# Editing an antibody Fv against a DUF952 protein

The target was a DUF952 domain-containing protein. Its binding site lay mostly on loops, with adjoining strands and a hydrophobic patch on a helix.

Target sequence: MAMIYHLASGPEWEAATAARAYRMSTRGKSLDDGATFIHAARPEQVGLVANFVYADVTEPLCLLTIDTERLVSAVCDEDLDGSGMAFPHIYGPLNPDAVVAVTPYERGADGRWPDVVPQAVS

Starting Fv: VH: QVQLVQSGAEVKKPGASVKVSCKAFGYTDTKPAIHWVRQAPGQGLEWVGWINLEFGAINYAQKFQGRVTMTRDTSISTAYMELSRLRSDDTAVYYCARRIGDKSTSEIWGQGTMVTVSS VL: DIQMTQSPSSVSASVGDRVTIACRASESIGFMMNWYQQRPGKAPQLLIYAGDNLESGVPSRFSGSGSGTDFTLTINSLQPEDFATYYCQQSFFGFRTFGGGTKLEIK

Structure prediction before any mutation:
Amino acid sequence: MAMIYHLASGPEWEAATAARAYRMSTRGKSLDDGATFIHAARPEQVGLVANFVYADVTEPLCLLTIDTERLVSAVCDEDLDGSGMAFPHIYGPLNPDAVVAVTPYERGADGRWPDVVPQAVS
Amino acid sequence: QVQLVQSGAEVKKPGASVKVSCKAFGYTDTKPAIHWVRQAPGQGLEWVGWINLEFGAINYAQKFQGRVTMTRDTSISTAYMELSRLRSDDTAVYYCARRIGDKSTSEIWGQGTMVTVSS
Amino acid sequence: DIQMTQSPSSVSASVGDRVTIACRASESIGFMMNWYQQRPGKAPQLLIYAGDNLESGVPSRFSGSGSGTDFTLTINSLQPEDFATYYCQQSFFGFRTFGGGTKLEIK
Repeated sequence: MAMIYHLASGPEWEAATAARAYRMSTRGKSLDDGATFIHAARPEQVGLVANFVYADVTEPLCLLTIDTERLVSAVCDEDLDGSGMAFPHIYGPLNPDAVVAVTPYERGADGRWPDVVPQAVS
Repeated sequence: QVQLVQSGAEVKKPGASVKVSCKAFGYTDTKPAIHWVRQAPGQGLEWVGWINLEFGAINYAQKFQGRVTMTRDTSISTAYMELSRLRSDDTAVYYCARRIGDKSTSEIWGQGTMVTVSS
Repeated sequence: DIQMTQSPSSVSASVGDRVTIACRASESIGFMMNWYQQRPGKAPQLLIYAGDNLESGVPSRFSGSGSGTDFTLTINSLQPEDFATYYCQQSFFGFRTFGGGTKLEIK
């Protein structure tokens, strides 16, 4: 199973569940409001994205765990930002039944957004 | 060595359309987006948009919505940018650019295509 | 679209001078600021990506700094080949916006 992650607000996720489509990218930008894709992350990238994109957000976020095999929309790994790192991009709505877990995502004691620890498969 | 070669200069009248091509030569093991950037004479750089070569997904700068169309033909490693309903302030050099490699920051640019719109 | 305000629009300087060019984004872009050099008649060339990373082959006298909305390119000990136009560019989430450019001229 290939899992990718997305950081959502609780209200955005609740609205998407009711609408049966998640259309938000990051920080309130949506597929209807200029975003071409939903920005996702691999587990080791979640902290990086959160600390750069949500640096000024003080409330908890929701971490959406997404099974790419259940996605209706295509996924492309791209370095469109020019950061030297490719990120998974979902080109279209995220169907909520592709989300296999919704977990609270909170800053650590040091005030930083933590990385998602990959399953300890070592 | 990857190289981007663009089509030749164009002279157009107002109201016409222009289609600029950007062909990739050399080995590339990625399918990154092709970006289009223009520069009017004596002016700054202006991003027009990008096309994802794998799916043909596009993203255009708001200024060009409704007038620009980007397409590609993956069988000949070529991207296209078409700009319609041309006006004199569309006179510019049009560049294509792409990133090389997944973990590389190398970025290559085409030589530019001068498009002149005059009556 | 995110707006980029680049300043100054031009600067006159001498070889050996230290030059600082600023860019401000209309909203936070994290570290997704890139800097380009353009010589007359040439395509732009990437100097710095993702805020402070030097592109391969770029001399160490170039440096980038900043995050969020305020970013700076610094050229220490200006050389004759550095007289060119410089552009900042935000690249947040695949959108690209260039600043207005800074023409660096020999004094």

Numbering runs sequentially along each chain, and antibody residues are marked heavy or light. All structures and binding effects were computed rather than measured.

Initially, light CDR3 hydrogen-bonded to the target loop at L80 and D81 and touched the helix at target V53. In heavy CDR2, W50 rested against target T36, F37, L80 and Y91.

## 1. Heavy N52D and A57Y, light G94N

Carrying these edits, the modelled complex appeared far less stable than that of the starting design, the first incumbent. Heavy N52 had hydrogen-bonded to target E78, heavy A57 had touched target Y91, and the light G94 backbone had bonded to target D81. No reliable pose emerged. Repulsion from target E78 or crowding may have contributed.

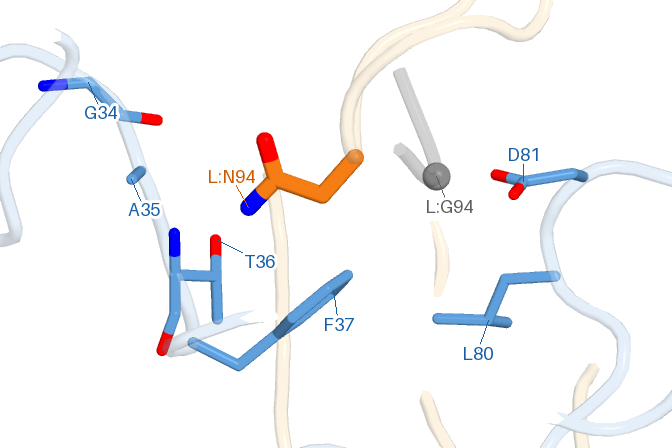
Light G94N is overlaid on the earlier pose near target F37 and D81, with the old residue gray, the new orange and the target blue. Throughout, dashed lines are the polar contacts of just the one model drawn; only those that persist from model to model count as bonds in the text.

## 2. Heavy A57W, light S91N

With this pair, the Fv was predicted to bind far less readily. Both original residues were small, heavy A57 lying against target Y91 and light S91 bonding to the target D81 backbone. Larger replacements may not have fitted, although the variant's placement was uncertain.

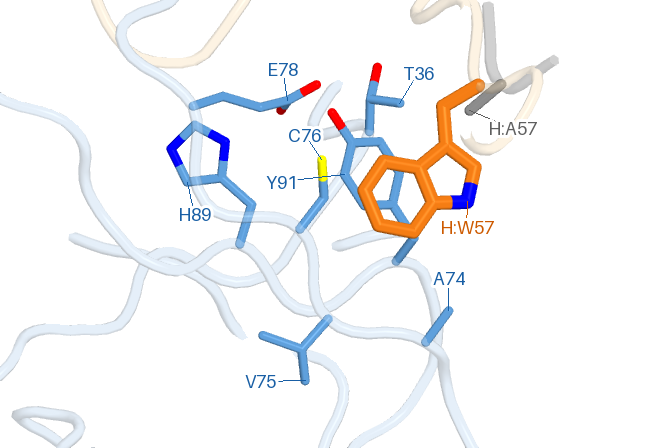
Heavy A57W is superimposed on the earlier pose near target Y91.

## 3. Light F92W

Against the incumbent, light F92W tied on predicted affinity and was not kept. The larger ring reached target F52 as well as V53, while heavy R99 lost its hydrogen bond to the target G82 backbone, perhaps offsetting the gain.

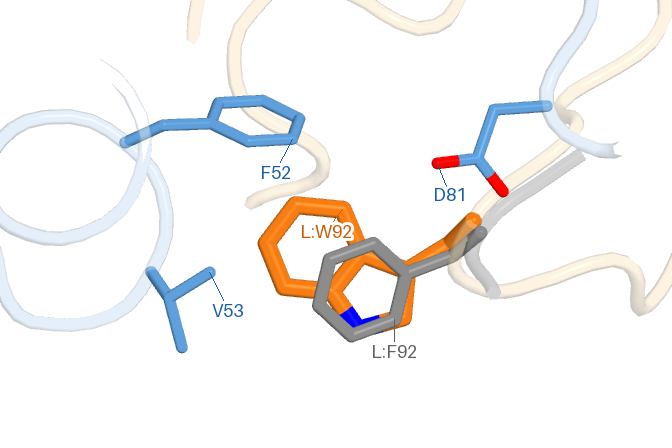
Light F92W is shown with target F52, V53 and D81.

## 4. Light S91T

For light S91T, the prediction was weakened binding. Serine had nestled against target D81 and bonded to its backbone. Threonine retains the hydroxyl but adds a methyl group, which this version of the loop may have accommodated poorly; no dependable pose was available to check.

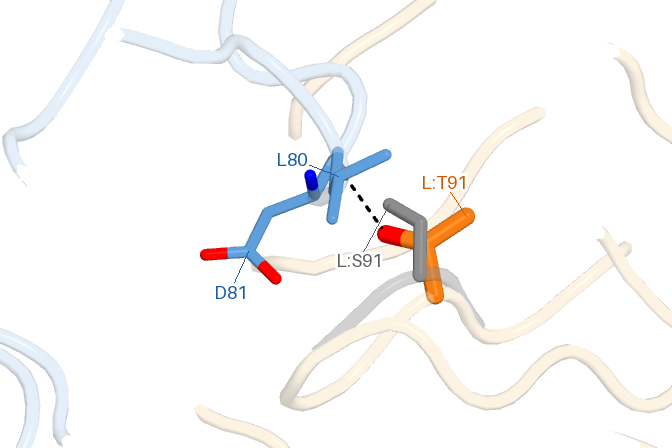
Light S91T is shown beside target L80 and D81.

## 5. Light G30H and S91A

With both edits, the computed complex looked much less stable than the incumbent's. Light G30 had only grazed target F52, whereas light S91 had supplied a hydroxyl to the target D81 backbone. Alanine cannot make that bond, but with paired edits and an unresolved pose, the cause remained open.

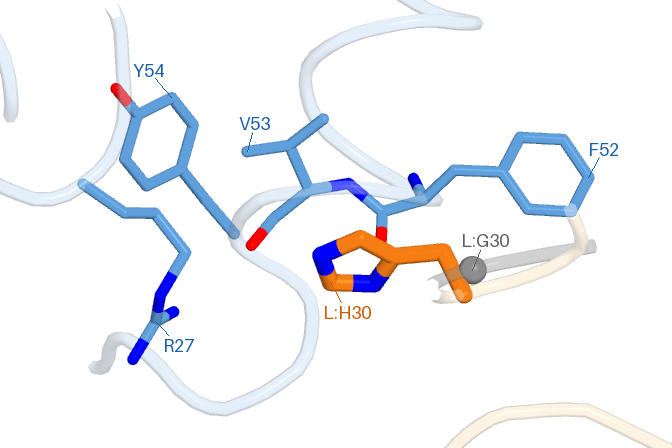
Light G30H is overlaid on the earlier pose near target F52 and V53.

## 6. Light M32E

Bearing light M32E, the Fv was expected to bind less readily. This CDR1 methionine had lain against target D81 and S83. The variant could not be placed reliably, but a carboxylate so near target D81 would plausibly be repelled.

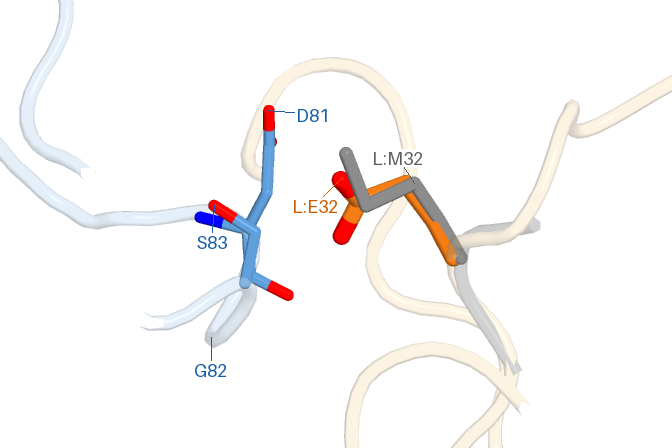
Light M32E is superimposed on the earlier pose beside target D81 and S83.

## 7. Light I29T, F93D and R96S

This variant beat the incumbent on predicted affinity, and all three edits were carried forward. Light F93 had contacted target T26, H39 and V53; aspartate instead hydrogen-bonded to target T26, keeping the backbone bond to target D81. Light R96S gave up a bond to the target L80 backbone, and light position 29 made no steady contact either way.

Nearby, light S91 switched its bond from the backbone of target D81 to the side chain, and the light F92 backbone also engaged that aspartate. Heavy R99 lost its bond to target G82. This polar rearrangement may explain the gain, although no edit was isolated.

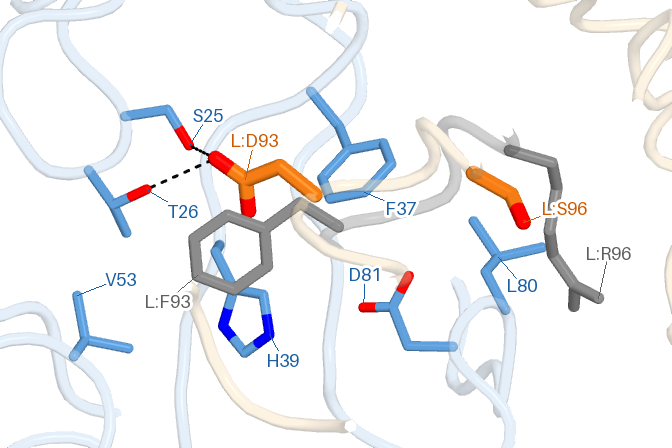
Light F93D and R96S are shown with target T26, H39, L80 and D81.

## 8. Light F92W

For light F92W, binding was now predicted to improve, and the edit was retained. Phenylalanine had touched target V53; tryptophan also reached target H39, F52 and F87 and hydrogen-bonded to target T26. Elsewhere, light E27 gained a salt bridge with target R27. Given the tie in step 3, the indole apparently needed the surroundings created in step 7.

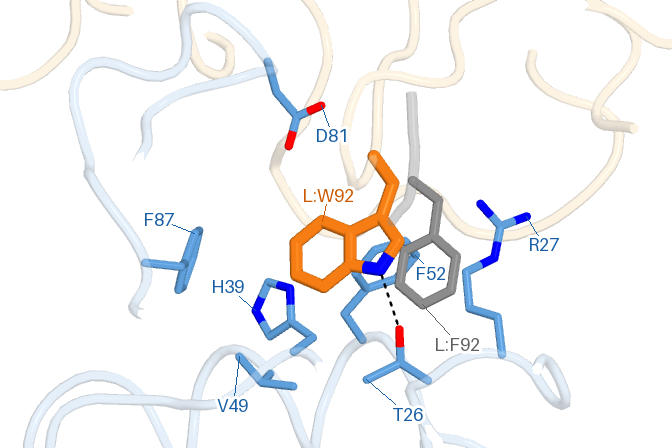
Light F92W is shown among target T26, H39, F52 and F87.

## 9. Heavy A57G and E107D, light G30R

Carrying these edits, the modelled complex appeared less stable than the incumbent's. Light R30 reached target F52 and V53, but the light E27 salt bridge disappeared. Heavy G57 scarcely met target Y91, which alanine's methyl group had contacted, and heavy position 107 remained without steady contact. The losses perhaps outweighed the new packing.

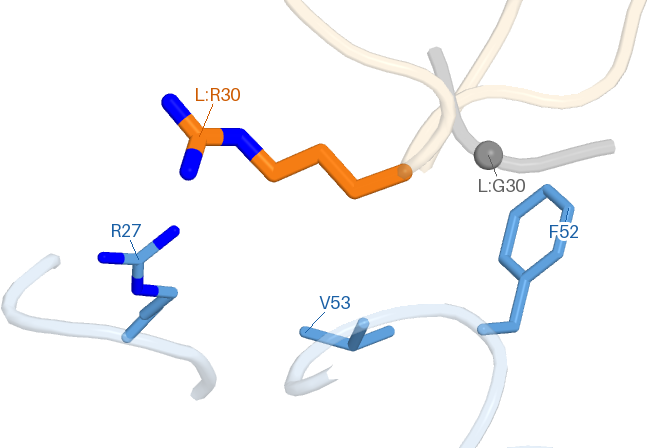
Light G30R is shown near target R27, F52 and V53, with the old binder overlaid on the new pose.

## 10. Heavy I58T, light T29V and W92F

So edited, the Fv was predicted to bind less readily. Heavy position 58 kept its backbone bond to target T36, and light position 29 still only brushed target F52. Light F92 touched target R27 but lost tryptophan's bond to target T26 and its contacts with target H39 and F87, making that reversion the likeliest cause.

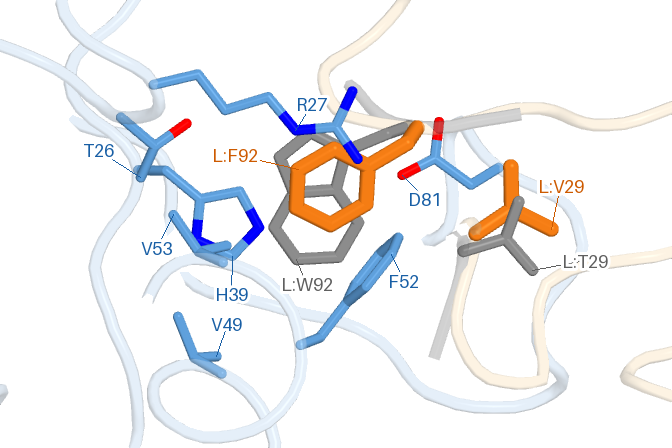
Light W92F and T29V are shown with target T26, H39 and F52.

## 11. Heavy A57H, light T29F

Against the incumbent, this variant lost on computed affinity. Heavy H57 still met target Y91, and light F29 gained contacts with target R27 and V53. However, heavy F55 parted from target A74 and Y91, and heavy R99 exchanged its bond to target D81 for a salt bridge with target D79. The added bulk may have displaced neighbouring residues.

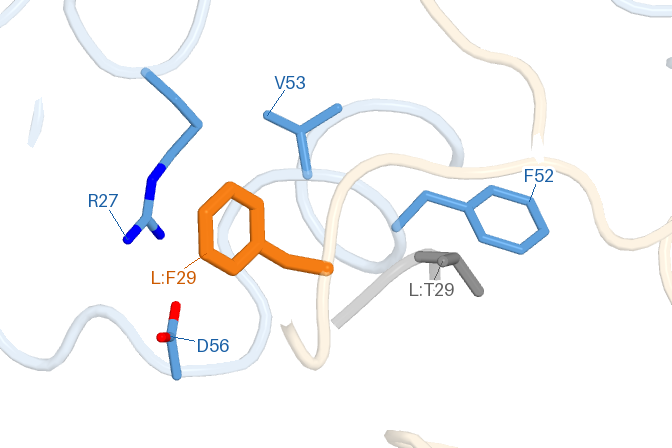
Light T29F is shown near target R27 and V53, with the old binder superimposed on the new pose.

## 12. Heavy A33P

For heavy A33P, the prediction was weaker binding. In heavy CDR1, proline pressed against target L80, which alanine had hardly reached. The contacts did not explain the decline.

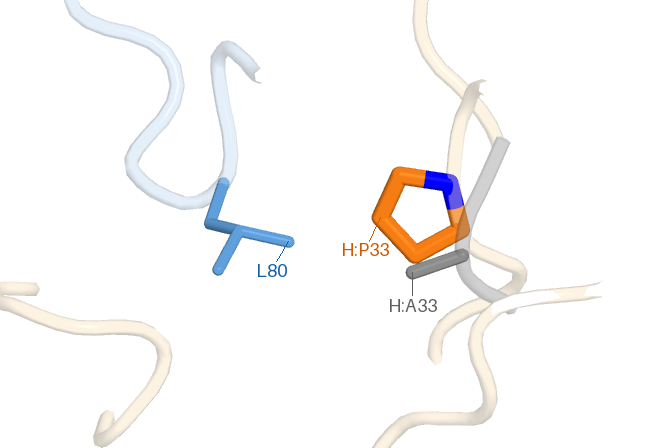
Heavy A33P is shown beside target L80.

## 13. Heavy F55L and R99N

With these edits, the modelled complex appeared more stable, and the variant became the incumbent. Leucine preserved phenylalanine's contacts with target A74, C76 and Y91. In heavy CDR3, asparagine kept arginine's bond to the target L80 backbone but relinquished target D81. A shorter side chain may be less costly to immobilize, although neither edit was tested alone.

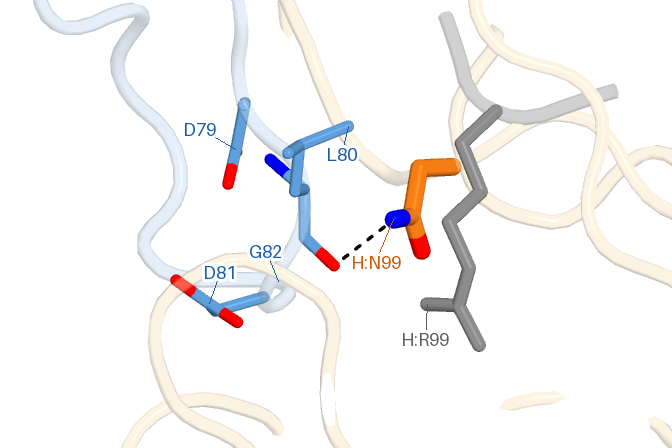
Heavy R99N is shown with target L80 and D81.

## 14. Heavy A33P, light S91T

Bearing this pair, the Fv was expected to bind about as before, so the incumbent stood. Heavy P33 made fuller contact with target E78 and L80, and light T91 retained serine's bond to target D81. Light D93 lost its bond to target T26, possibly cancelling any benefit.

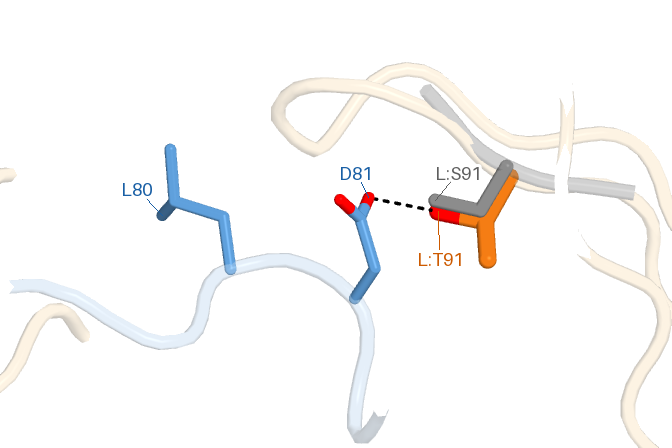
Light S91T is shown near target L80 and D81.

## 15. Light T29I, W92F and G94M

This variant trailed the incumbent on predicted affinity. Light M94 gained contacts with target A35, T36 and F37, and light D93 formed salt bridges with target R27 and K29. However, light position 29 left target A55, light position 92 lost its bond to target T26, and light positions 34, 91, 92 and 94 stopped hydrogen-bonding to target D81. The new contacts apparently could not replace that network.

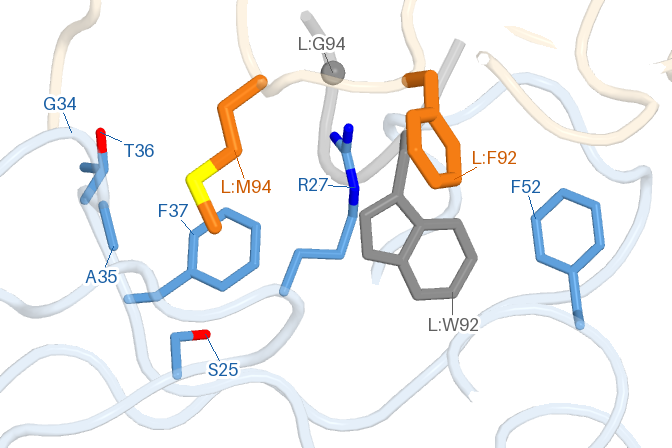
Light W92F and G94M are shown with target R27, T36, F37 and F52.

## 16. Light G51A and S91T

For these edits, computed binding was essentially unchanged, and neither was kept. Light position 51, in CDR2, made no lasting contact in either form. Light T91 engaged target D81 as serine had, suggesting that the penalty in step 4 depended on its surroundings.

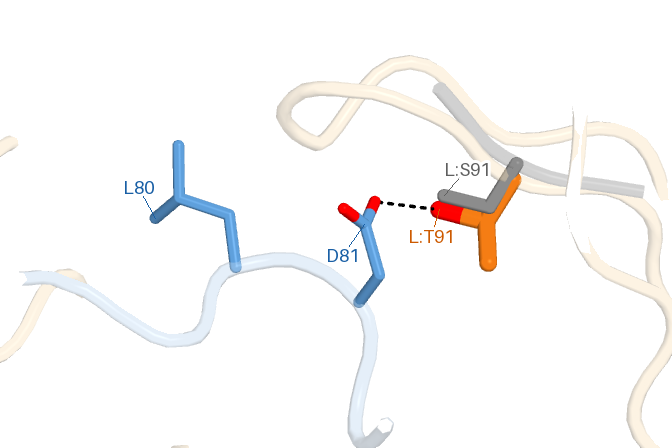
Light S91T is shown alongside target L80 and D81.

## The resulting design and the target's preferences

The best design came from step 13 and was predicted to bind far better than the start. It carried heavy F55L and R99N with light I29T, F92W, F93D and R96S.

Final Fv: VH: QVQLVQSGAEVKKPGASVKVSCKAFGYTDTKPAIHWVRQAPGQGLEWVGWINLELGAINYAQKFQGRVTMTRDTSISTAYMELSRLRSDDTAVYYCARNIGDKSTSEIWGQGTMVTVSS VL: DIQMTQSPSSVSASVGDRVTIACRASESTGFMMNWYQQRPGKAPQLLIYAGDNLESGVPSRFSGSGSGTDFTLTINSLQPEDFATYYCQQSWDGFSTFGGGTKLEIK

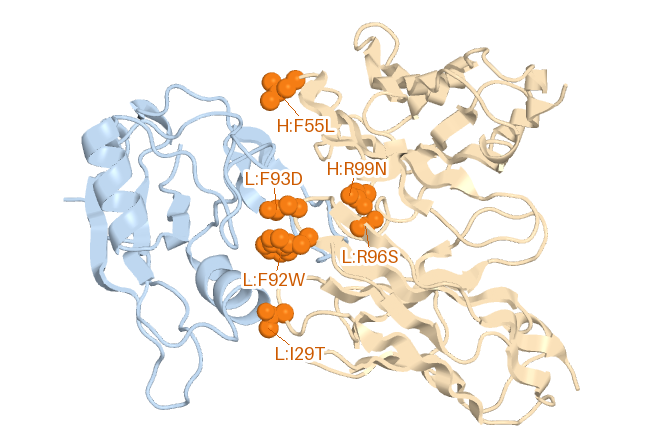
The final complex is shown with the target pale blue, the binder pale orange and the altered side chains as orange spheres.

The predictions favored enclosing target L80 and D81 in hydrogen bonds. Heavy H35 and N99 and light N34 held their backbone, while the light S91 hydroxyl and the backbone of light residues 92 to 94 engaged the aspartate. Tryptophan at light 92 gave the only gain traceable to a single edit, in a loop that already had aspartate at light 93, serine at light 96 and the original glycine at light 94. On the heavy side, aromatic W50, hydrophobic L55 and small A57 covered target Y91, while the amides of heavy N52 and N59 bonded to target E78 and T36.

The predictions disfavored glutamate at light 32 and, on its own, proline at heavy 33. Every variant that replaced heavy A57, light G30 or light G94, or removed the light 91 hydroxyl, also fared worse, although always alongside other edits. Extra packing or salt bridges were not favored when they came at the expense of the hydrogen bonds around target D81.